The target is a methyltransferase domain protein from Moorena: MVVFKDQGHQVIGLDATPAFVKMAQQVSGCEVWQQSFLNLKLPPKSFDGIFANASLIHIPRAAMVRVLKDLKRSLVSNGAIVMSMIRGDHEGYSVRPTGYRYVVGWEYQSLARCVEQAGFEIFDHYYRPPGLPCEQQCWLVIVALNRVQY

The starting design is a 68-residue minibinder: MRRRFLNRLIEPFRRMLRLFDEFDRRNRDSPSDERLDELRRKILEILEQLPPGTRVLMIFSDFFVEFQ

Here is the predicted structure of the unmutated complex.
Amino acid sequence: MVVFKDQGHQVIGLDATPAFVKMAQQVSGCEVWQQSFLNLKLPPKSFDGIFANASLIHIPRAAMVRVLKDLKRSLVSNGAIVMSMIRGDHEGYSVRPTGYRYVVGWEYQSLARCVEQAGFEIFDHYYRPPGLPCEQQCWLVIVALNRVQY
Amino acid sequence: MRRRFLNRLIEPFRRMLRLFDEFDRRNRDSPSDERLDELRRKILEILEQLPPGTRVLMIFSDFFVEFQ
Repeated sequence: MVVFKDQGHQVIGLDATPAFVKMAQQVSGCEVWQQSFLNLKLPPKSFDGIFANASLIHIPRAAMVRVLKDLKRSLVSNGAIVMSMIRGDHEGYSVRPTGYRYVVGWEYQSLARCVEQAGFEIFDHYYRPPGLPCEQQCWLVIVALNRVQY
Repeated sequence: MRRRFLNRLIEPFRRMLRLFDEFDRRNRDSPSDERLDELRRKILEILEQLPPGTRVLMIFSDFFVEFQ
């Protein structure tokens, strides 16, 4: 990953599982941290952006606002988060290709309430994949900003 | 000025999500090592589009495992 070093970009990976941390480092060549999503220890005001694809789906609904506040604290003023979540109203354990995992689905209004309660400003939301019938778009994307109130 | 930086920050993430949708469509069965290497290269190309000095936290969990 010579390009990241030469261009001054800093990309830090976060994963709760030791095996995935090692694999992510090998694939990306980036620094990767191992942390529990339920007990994040992130440096404050350190990131311009957070990209969370299909990862926050493992956080219980009851803990989501707290986790989002922890992520918001690590963003700079006017930093952004992009999150992609499974659409649905389910919560519980399910069998996934990577094993037995706790998984939570979200509808926009319920997720938006958490995101706003954490103090984010929602910039945009949409469904993936584009161009499919609504019932086949199983991903919800929220783009949110860490706006500073003056 | 903040609007242009914000677009330049968010747009690569949106492009990554579109890339993943295309990859999933093409590789619903176990993808080959060549397809996985191609995906990795395209992710890195997108990350290079971020403004210099941009600090990004990427949360990798099941995302990378699902493409193996």

The site centers on a strand of the target that runs through Gly49, Ile50 and Phe51. The binder's first strand pairs with it and with target residues 10 to 14. Its first helix covers a largely hydrophobic face formed by the target's Phe51, Val82, Phe123, Val141 and Val143, while its second helix lies by the target's Val3, Phe4 and Val27.

All structures here are computed, and each change's effect is inferred from the modelled interface, not measured. Changes are always to the binder, and each variant is built on the current lead, initially the starting design.

## Bulk at position 61

Would Leu47→Tyr, Val56→Gln, Ser61→Phe and Val65→Leu together hurt the binder's grip? Yes, predicted binding weakens greatly. Ser61 sits in a loop, its backbone hydrogen-bonded to the target's Asp15; phenylalanine loses that bond and lies against the target's Gly13 and Ala24. Gln56 trades backbone bonds with the target's Gln10 and Ile12 for bonds with Asp48, and the binder repositions. Disturbed strand pairing may be the cost, though no change is isolated.

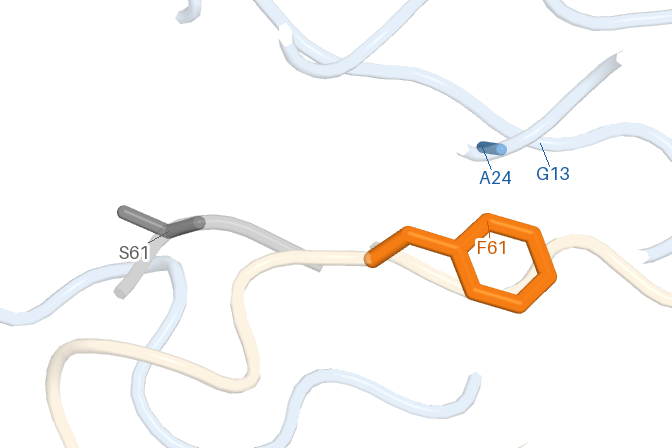
Ser61→Phe by the target's Gly13 and Ala24, with the old binder overlaid on the new pose, the old side chain gray, the new one orange and target residues blue. The close-ups each come from a single predicted structure, whose polar contacts are dashed; the text goes by what most predictions agree on, which may be fewer bonds.

## Helix and strand together

Phe13→Leu with Arg55→Gln: good idea or bad idea for binding? Bad idea; predicted binding drops. In the first helix, Leu13 still meets the target's Phe51 and Val82 but no longer Gly49. Gln55 keeps the strand's backbone pairing while losing the salt bridge to the target's Asp48. Either could matter, but leucine plausibly fills this hydrophobic spot less well than a ring.

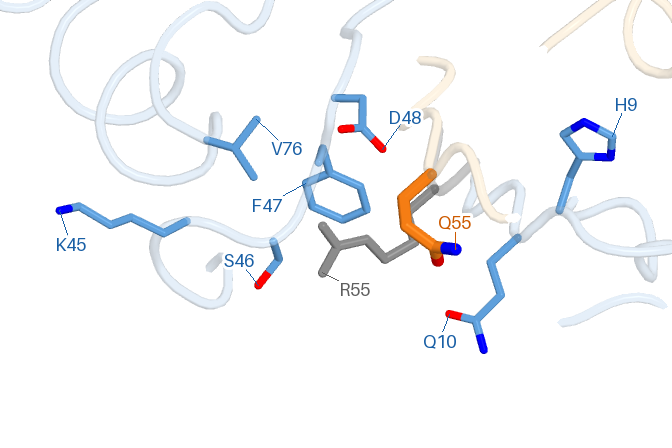
Arg55→Gln near the target's Ser46, Phe47 and Asp48.

## Two lysines

Is binding impaired by Leu17→Lys, Leu44→Met, Gly53→Leu and Ser61→Lys? Yes, severely in the prediction, which cannot place the binder reliably. There are therefore no new contacts to read. In the lead, Leu17 nestles among the target's Phe51, Asn53, Arg128 and Val141. Putting a positive charge against hydrocarbon and beside an arginine is one likely problem among these four changes.

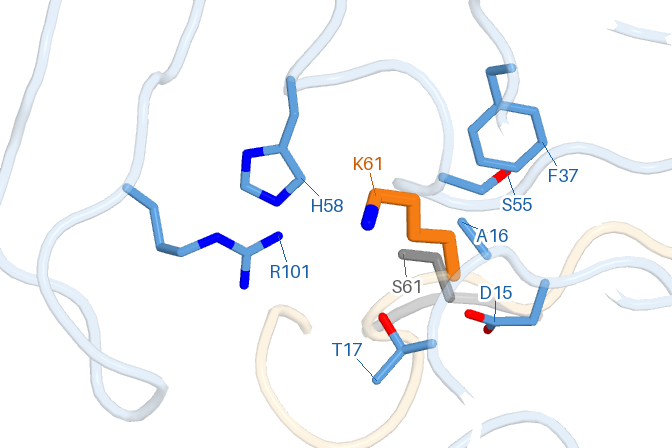
Ser61→Lys with the target's Asp15, Ser55 and His58.

## Charges in the loops

Is binding diminished in the Arg2→Leu, Asp62→Asn variant? No, it is computed to be about the same. Leu2 removes a like-charge encounter with the target's Arg147, while Asn62 gives up a salt bridge to the target's Arg101 and a hydrogen bond to His58. The effects may cancel, or both may be small. The lead stays as it is.

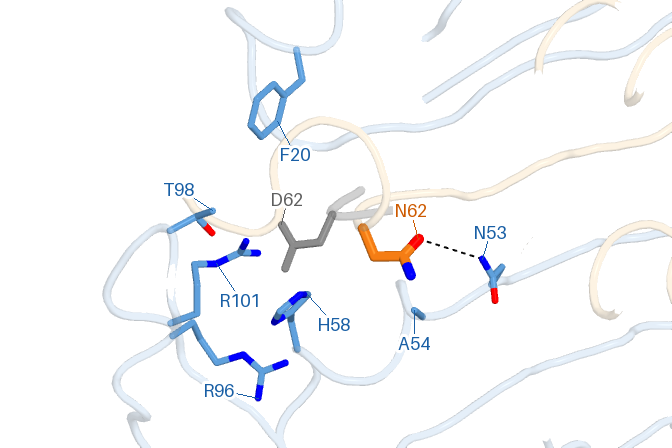
Asp62→Asn near the target's His58 and Arg101.

## Along the first helix

Is the Leu17→Val, Asp21→Met variant a stronger or weaker binder than the current lead? Weaker, by prediction. The shorter Val17 retains the target's Phe51 but falls short of Asn53, Arg128 and Val141. Met21 touches the target's Arg128 and Trp139, but cannot form aspartate's salt bridge to that arginine. Lost hydrophobic reach and lost charge pairing are both plausible causes.

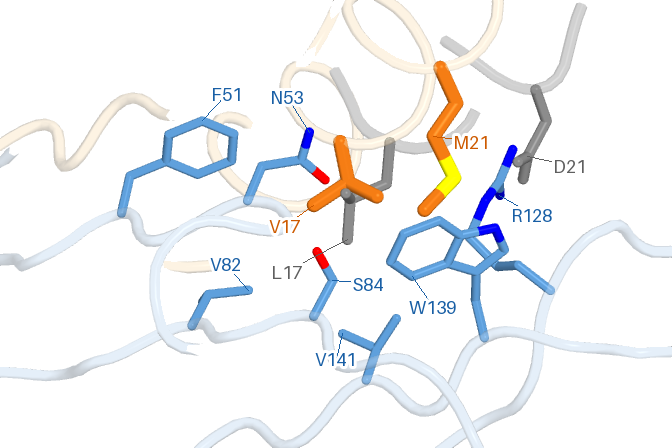
Leu17→Val and Asp21→Met among the target's Phe51, Arg128, Trp139 and Val141.

## The end of the second helix

Leu47→Val and Leu50→Gln: keep or toss? Either, as predicted binding is essentially unaffected, so the lead stands. Val47 meets the target's Val11 instead of Phe4, and Gln50 loses its backbone bond to the target's His9. The binder settles differently, with Ile10 finding the target's Val82, which suggests that it can make up for losses at this edge.

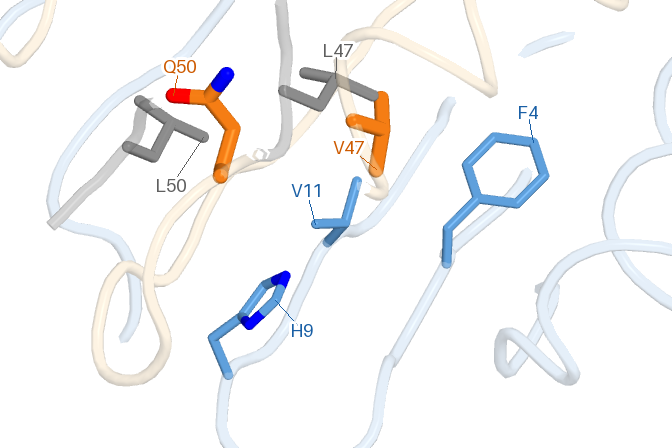
Leu47→Val and Leu50→Gln by the target's Phe4, His9 and Val11.

## Glycine in a helix

Would Leu47→Gly, Leu50→Ile, Phe63→Ile and Glu66→Met hurt the binder's grip? Yes, modelled binding falls sharply. Gly47 has no side chain to offer the target's Phe4, although Ile50 now reaches it. Positions 63 and 66 contribute little contact before or after. Glycine may loosen the helix, and farther away the binder's Phe13 loses the target's Gly49, but the cause remains uncertain.

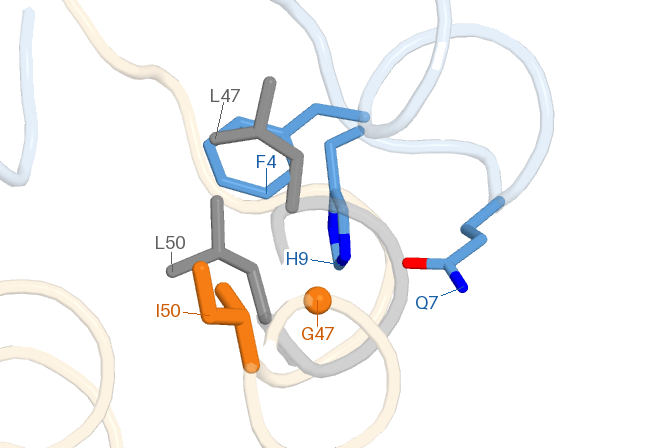
Leu47→Gly and Leu50→Ile near the target's Phe4, Gln7 and His9.

## Hydrophobic substitutions

Leu6→Ile plus Phe64→Leu: good idea or bad? Neither, really; predicted binding holds steady, and the lead is unchanged. Early in the first helix, isoleucine covers the target's Phe123 and Leu145 as leucine does, so similar size and greasiness seem sufficient. Position 64 makes no lasting contact with either side chain.

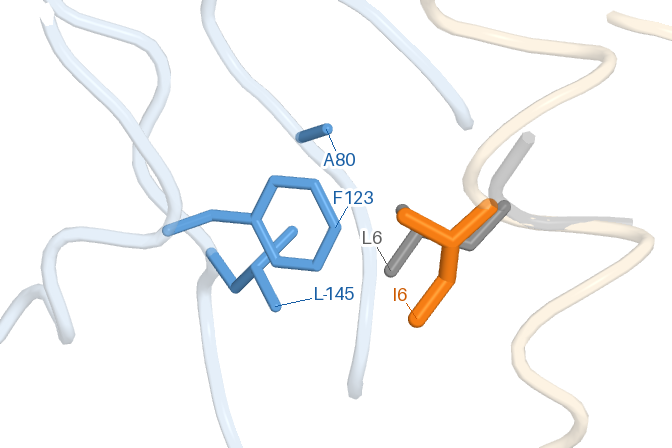
Leu6→Ile with the target's Ala80, Phe123 and Leu145.

## Polar side chains in the loops

Is binding impaired by Arg40→Lys, Leu50→Asn, Pro51→Asp and Ser61→His? Yes, the model has it impaired. His61 gains hydrogen bonds to the target's His58 and Arg101 but loses the backbone bond to Asp15. Lys40 loses its hydrogen bond to the backbone of the target's Val27, while positions 50 and 51 keep theirs to His9. New hydrogen bonds do not guarantee a gain, and the contacts single out no cause.

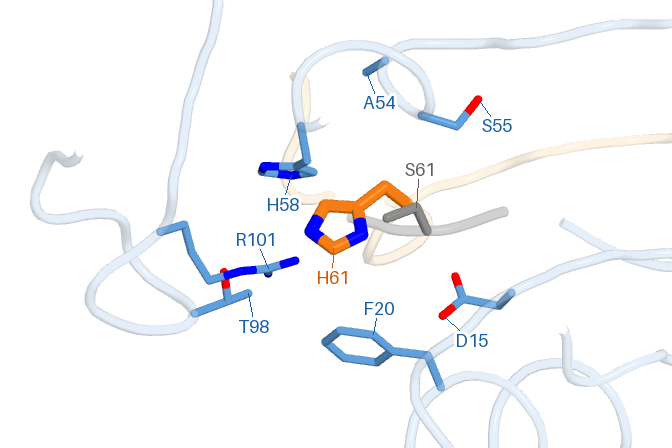
Ser61→His near the target's Asp15, His58 and Arg101.

## Hydroxyls on the first helix

Is binding diminished in the Leu6→Ser, Phe13→Tyr variant? Yes, and the predicted loss is large. Ser6 hardly reaches the target's Phe123 and Leu145. Tyr13 retains the target's Phe51 and Val82 but loses Gly49. Both changes bring hydroxyls to a hydrophobic face, where giving up water probably earns little in return.

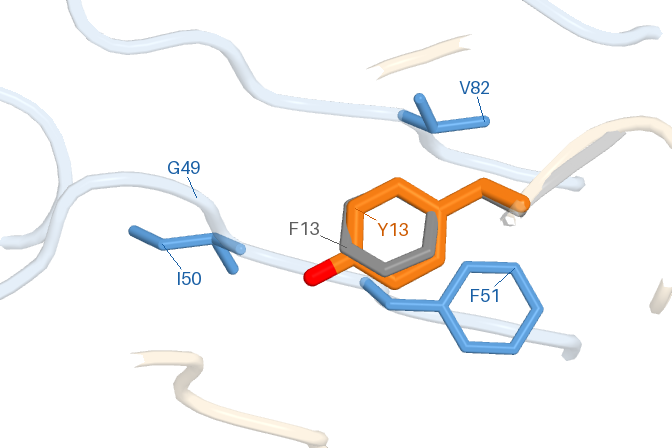
Phe13→Tyr by the target's Gly49, Phe51 and Val82.

## Arginine in the strand

Is the variant with Phe13→Met, Phe20→Met, Glu48→Asp and Leu57→Arg stronger or weaker than the current lead? Weaker, as modelled. Leu57 sits among the target's Ile12, Leu14, Leu42, Phe47 and Ile50. Arginine keeps the backbone pairing, but of those neighbors it retains just Phe47, adding Trp33. Met13 loses the target's Gly49, Asp48 leaves the target's Val3, and the binder shifts. A charge seems ill suited to this hydrophobic cluster, though the other changes may contribute.

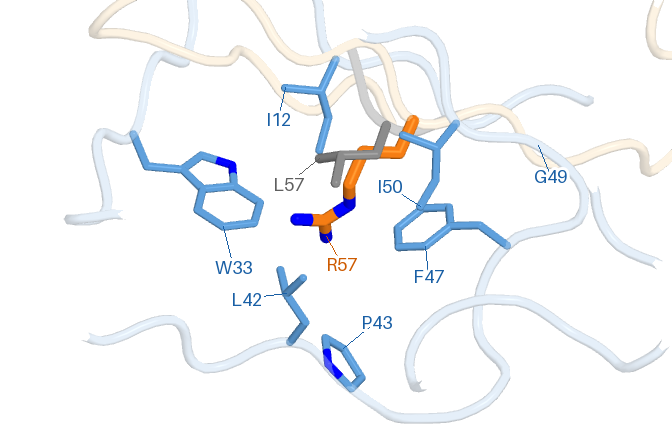
Leu57→Arg among the target's Ile12, Trp33, Phe47 and Ile50.

## Two isoleucines

Arg14→Ile and Met16→Ile: keep or toss? Keep; predicted binding improves, and this becomes the current lead. Ile14 exchanges a salt bridge with the target's Asp124 for contact with the ring of Tyr126. Ile16 stays on the target's Phe51, and the binder's Phe13 gains the target's Ile50. The helix may sit more snugly, but neither change can claim the credit alone.

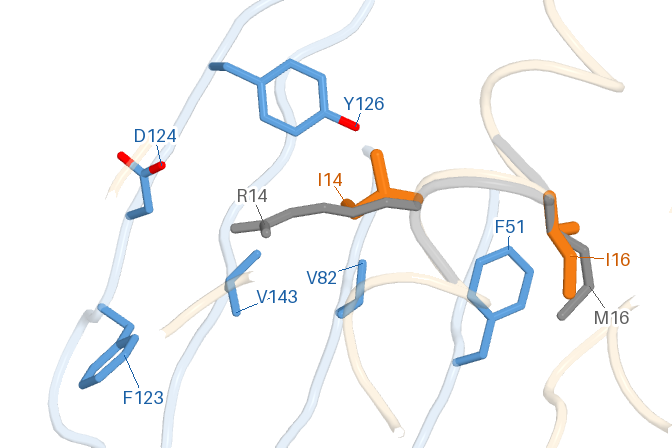
Arg14→Ile and Met16→Ile with the target's Phe51, Asp124 and Tyr126.

## Replacing two arginines

Would Ile14→Lys, Arg40→Ala, Arg55→Ser and Phe60→Met hurt the binder's grip? No, predicted binding holds steady, leaving the lead in place. Lys14 reaches both the target's Asp124 and Tyr126. Ala40 lets go of the target's Val27, and Met60 retains only Phe51. Ser55 loses the salt bridge to the target's Asp48 yet keeps the backbone pairing. That bridge looks dispensable, which points toward Phe13→Leu as the problem in the earlier Arg55→Gln variant.

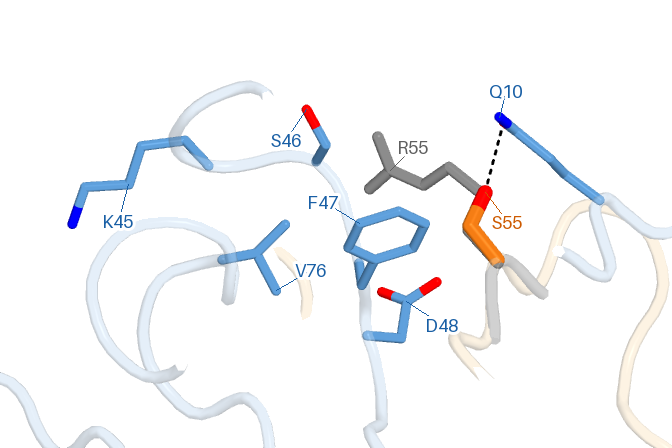
Arg55→Ser near the target's Gln10, Phe47 and Asp48.

## Charges at 14 and 64

Ile14→Lys with Phe64→Glu: good idea or bad? Neither; computed binding is level, and the lead stays. Lysine again pairs with the target's Asp124 while touching Tyr126, so contact with that ring may matter more than charge here. Phe64 only grazes the target's Phe20, and glutamate finds no consistent partner.

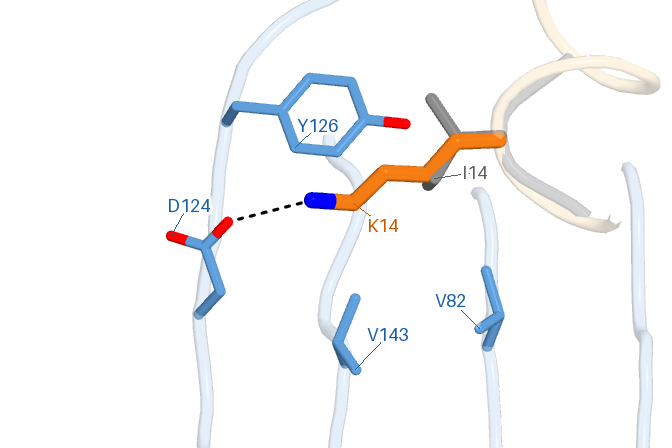
Ile14→Lys by the target's Asp124 and Tyr126.

## Positions 40 and 64

Is binding impaired by Arg40→Ala and Phe64→Glu? No, the prediction is that it is preserved, and the lead is unchanged. Ala40 still touches the target's Val27. This time Glu64 forms a salt bridge with the target's Arg96 and a hydrogen bond to Thr98. With or without those bonds the outcome is similar, so they probably add little.

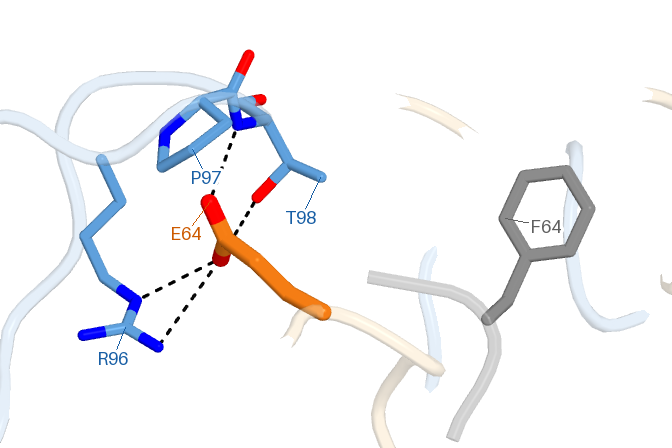
Phe64→Glu by the target's Arg96, Pro97 and Thr98, with the old binder overlaid on the new pose.

## Resizing two leucines

Is binding diminished in the Leu9→Phe, Leu57→Val variant? Yes, predicted binding declines. Phe9, in the first helix, meets the target's Asp48 instead of Gly49, and the binder moves. Val57 preserves the backbone pairing and contact with the target's Phe47, but loses Ile12, Leu42 and Ile50. Like the arginine variant, this suggests that position 57 needs to fill its hydrophobic cluster.

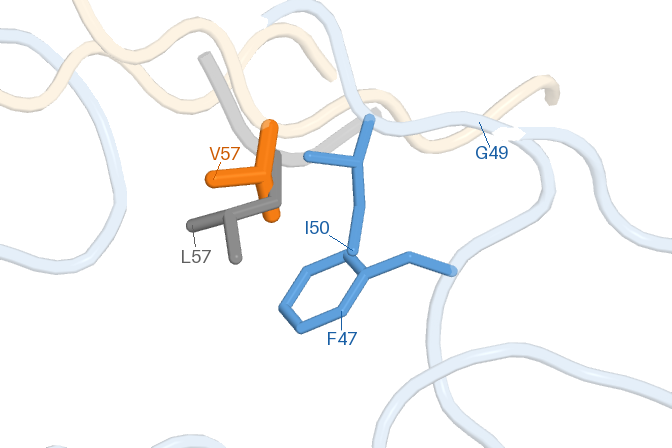
Leu57→Val with the target's Phe47, Gly49 and Ile50, the old binder overlaid on the new pose.

## Histidine at position 13

Is the variant with Phe13→His, Val56→Leu, Glu66→Tyr and Gln68→Glu stronger or weaker than the current lead? Much weaker, by prediction. His13 keeps the target's Phe51 and Val82 but loses Gly49 and Ile50. Leu56 retains its backbone bonds and adds the target's Val11 and Gly49, while positions 66 and 68 scarcely engage. The smaller, more polar ring at 13 is the likeliest suspect.

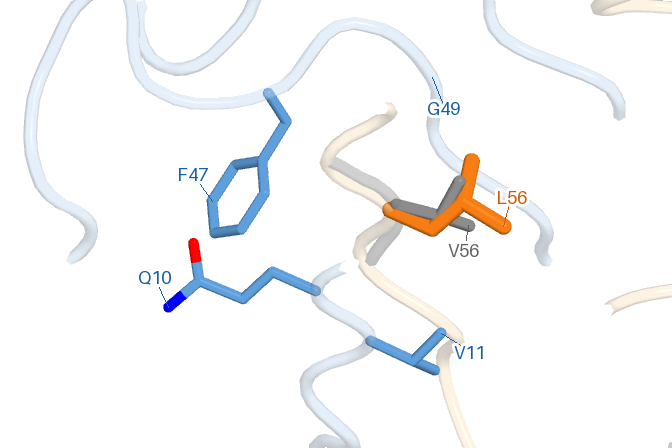
Val56→Leu near the target's Gln10, Val11 and Gly49.

## Leucines in the first strand

Asn7→Arg, Arg40→Ala, Met58→Leu and Phe60→Leu: keep or toss? Keep; modelled binding improves, giving a new lead. Leu58 and Leu60 hold the target's Phe51 but release Phe4 and the backbone bonds to residues 12 and 14, and Leu60 gains the target's Phe20. The interface rearranges, with Ala40 now against the target's Ala19, Phe20 and Met23. Arg7 has no stable partner. Since Ala40 appeared in earlier variants without a gain, the benefit probably depends on the other changes.

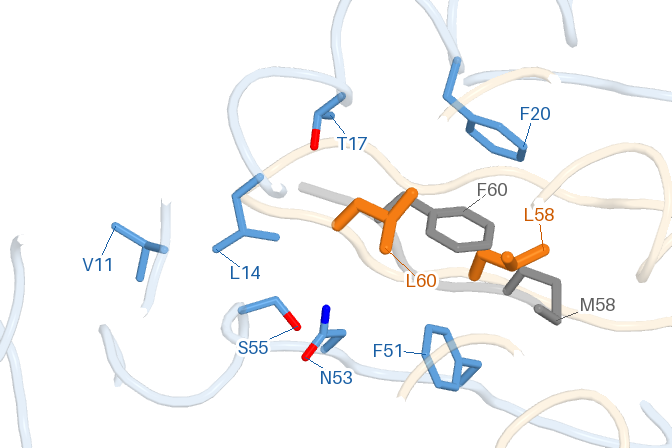
Phe60→Leu and Met58→Leu among the target's Leu14, Phe20 and Phe51.

## Where the strand turns

Would Pro31→Ala, Leu36→Ile, Leu60→Gln and Ser61→Gly hurt the binder's grip? No, they are predicted to improve it, and all are carried forward. Gln60 leaves the target's Phe51 and hydrogen-bonds to Thr17 and Asn53. Gly61 forms a backbone bond with the target's Asn53, which serine only brushed. Ile36 moves from the target's Asp15 and Ala16 to Pro18 and Ala19, while Ala31 loses Ile12. Glutamine's amide suits its polar neighbors, and glycine's flexibility may extend the strand pairing, though neither is tested alone.

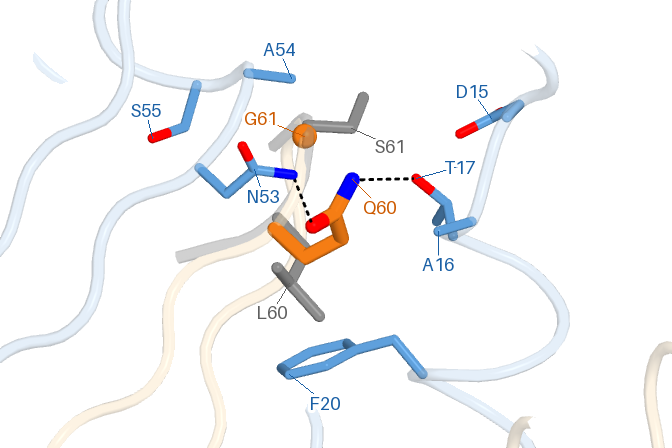
Leu60→Gln and Ser61→Gly near the target's Thr17, Phe20 and Asn53.

## What the target asks of a binder

That variant is the best overall, with a confident modelled interface and far better predicted binding than the start: MRRRFLRRLIEPFIRILRLFDEFDRRNRDSASDERIDELARKILEILEQLPPGTRVLLIQGDFFVEFQ

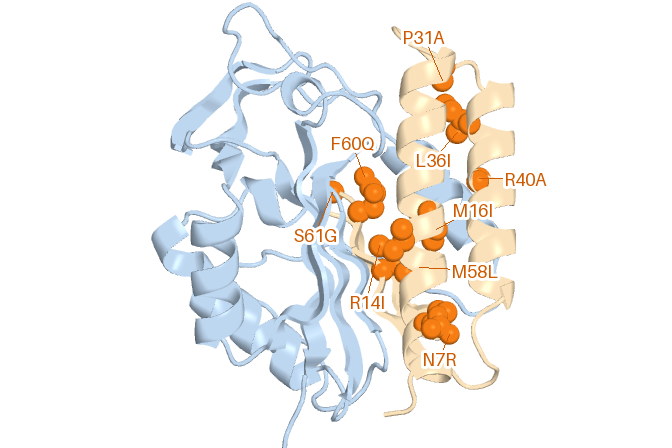
The final complex, target pale blue and binder pale orange, with side chains that differ from the start as orange spheres.

The predictions favor a hydrophobic helix beside a paired strand, although changes always came in groups, so each preference is an inference. On the binder's first helix, they favor leucine or isoleucine at 6 against the target's Phe123 and Leu145, phenylalanine at 13 over Gly49 to Phe51, and leucine at 17 reaching Val141. Every variant replacing the binder's Phe13 or Leu17 fares worse. The final helix also has isoleucines at 14 and 16, with lysine tolerated at 14, and Asp21 paired with the target's Arg128.

In the binder's strand, the predictions favor backbone bonds along the target's Asp48 to Asn53, leucine at 57 against its Leu42, Phe47 and Ile50, and the combination of Leu58, Gln60 and Gly61. The binder's Ala40 lies close against the target helix carrying Ala19 and Met23.

They disfavor polar or undersized side chains at binder positions 6, 13, 17 and 57, and large ones at 61. Salt bridges from positions 55, 62 and 64 appear to count for less than well-filled hydrophobic contacts and backbone pairing.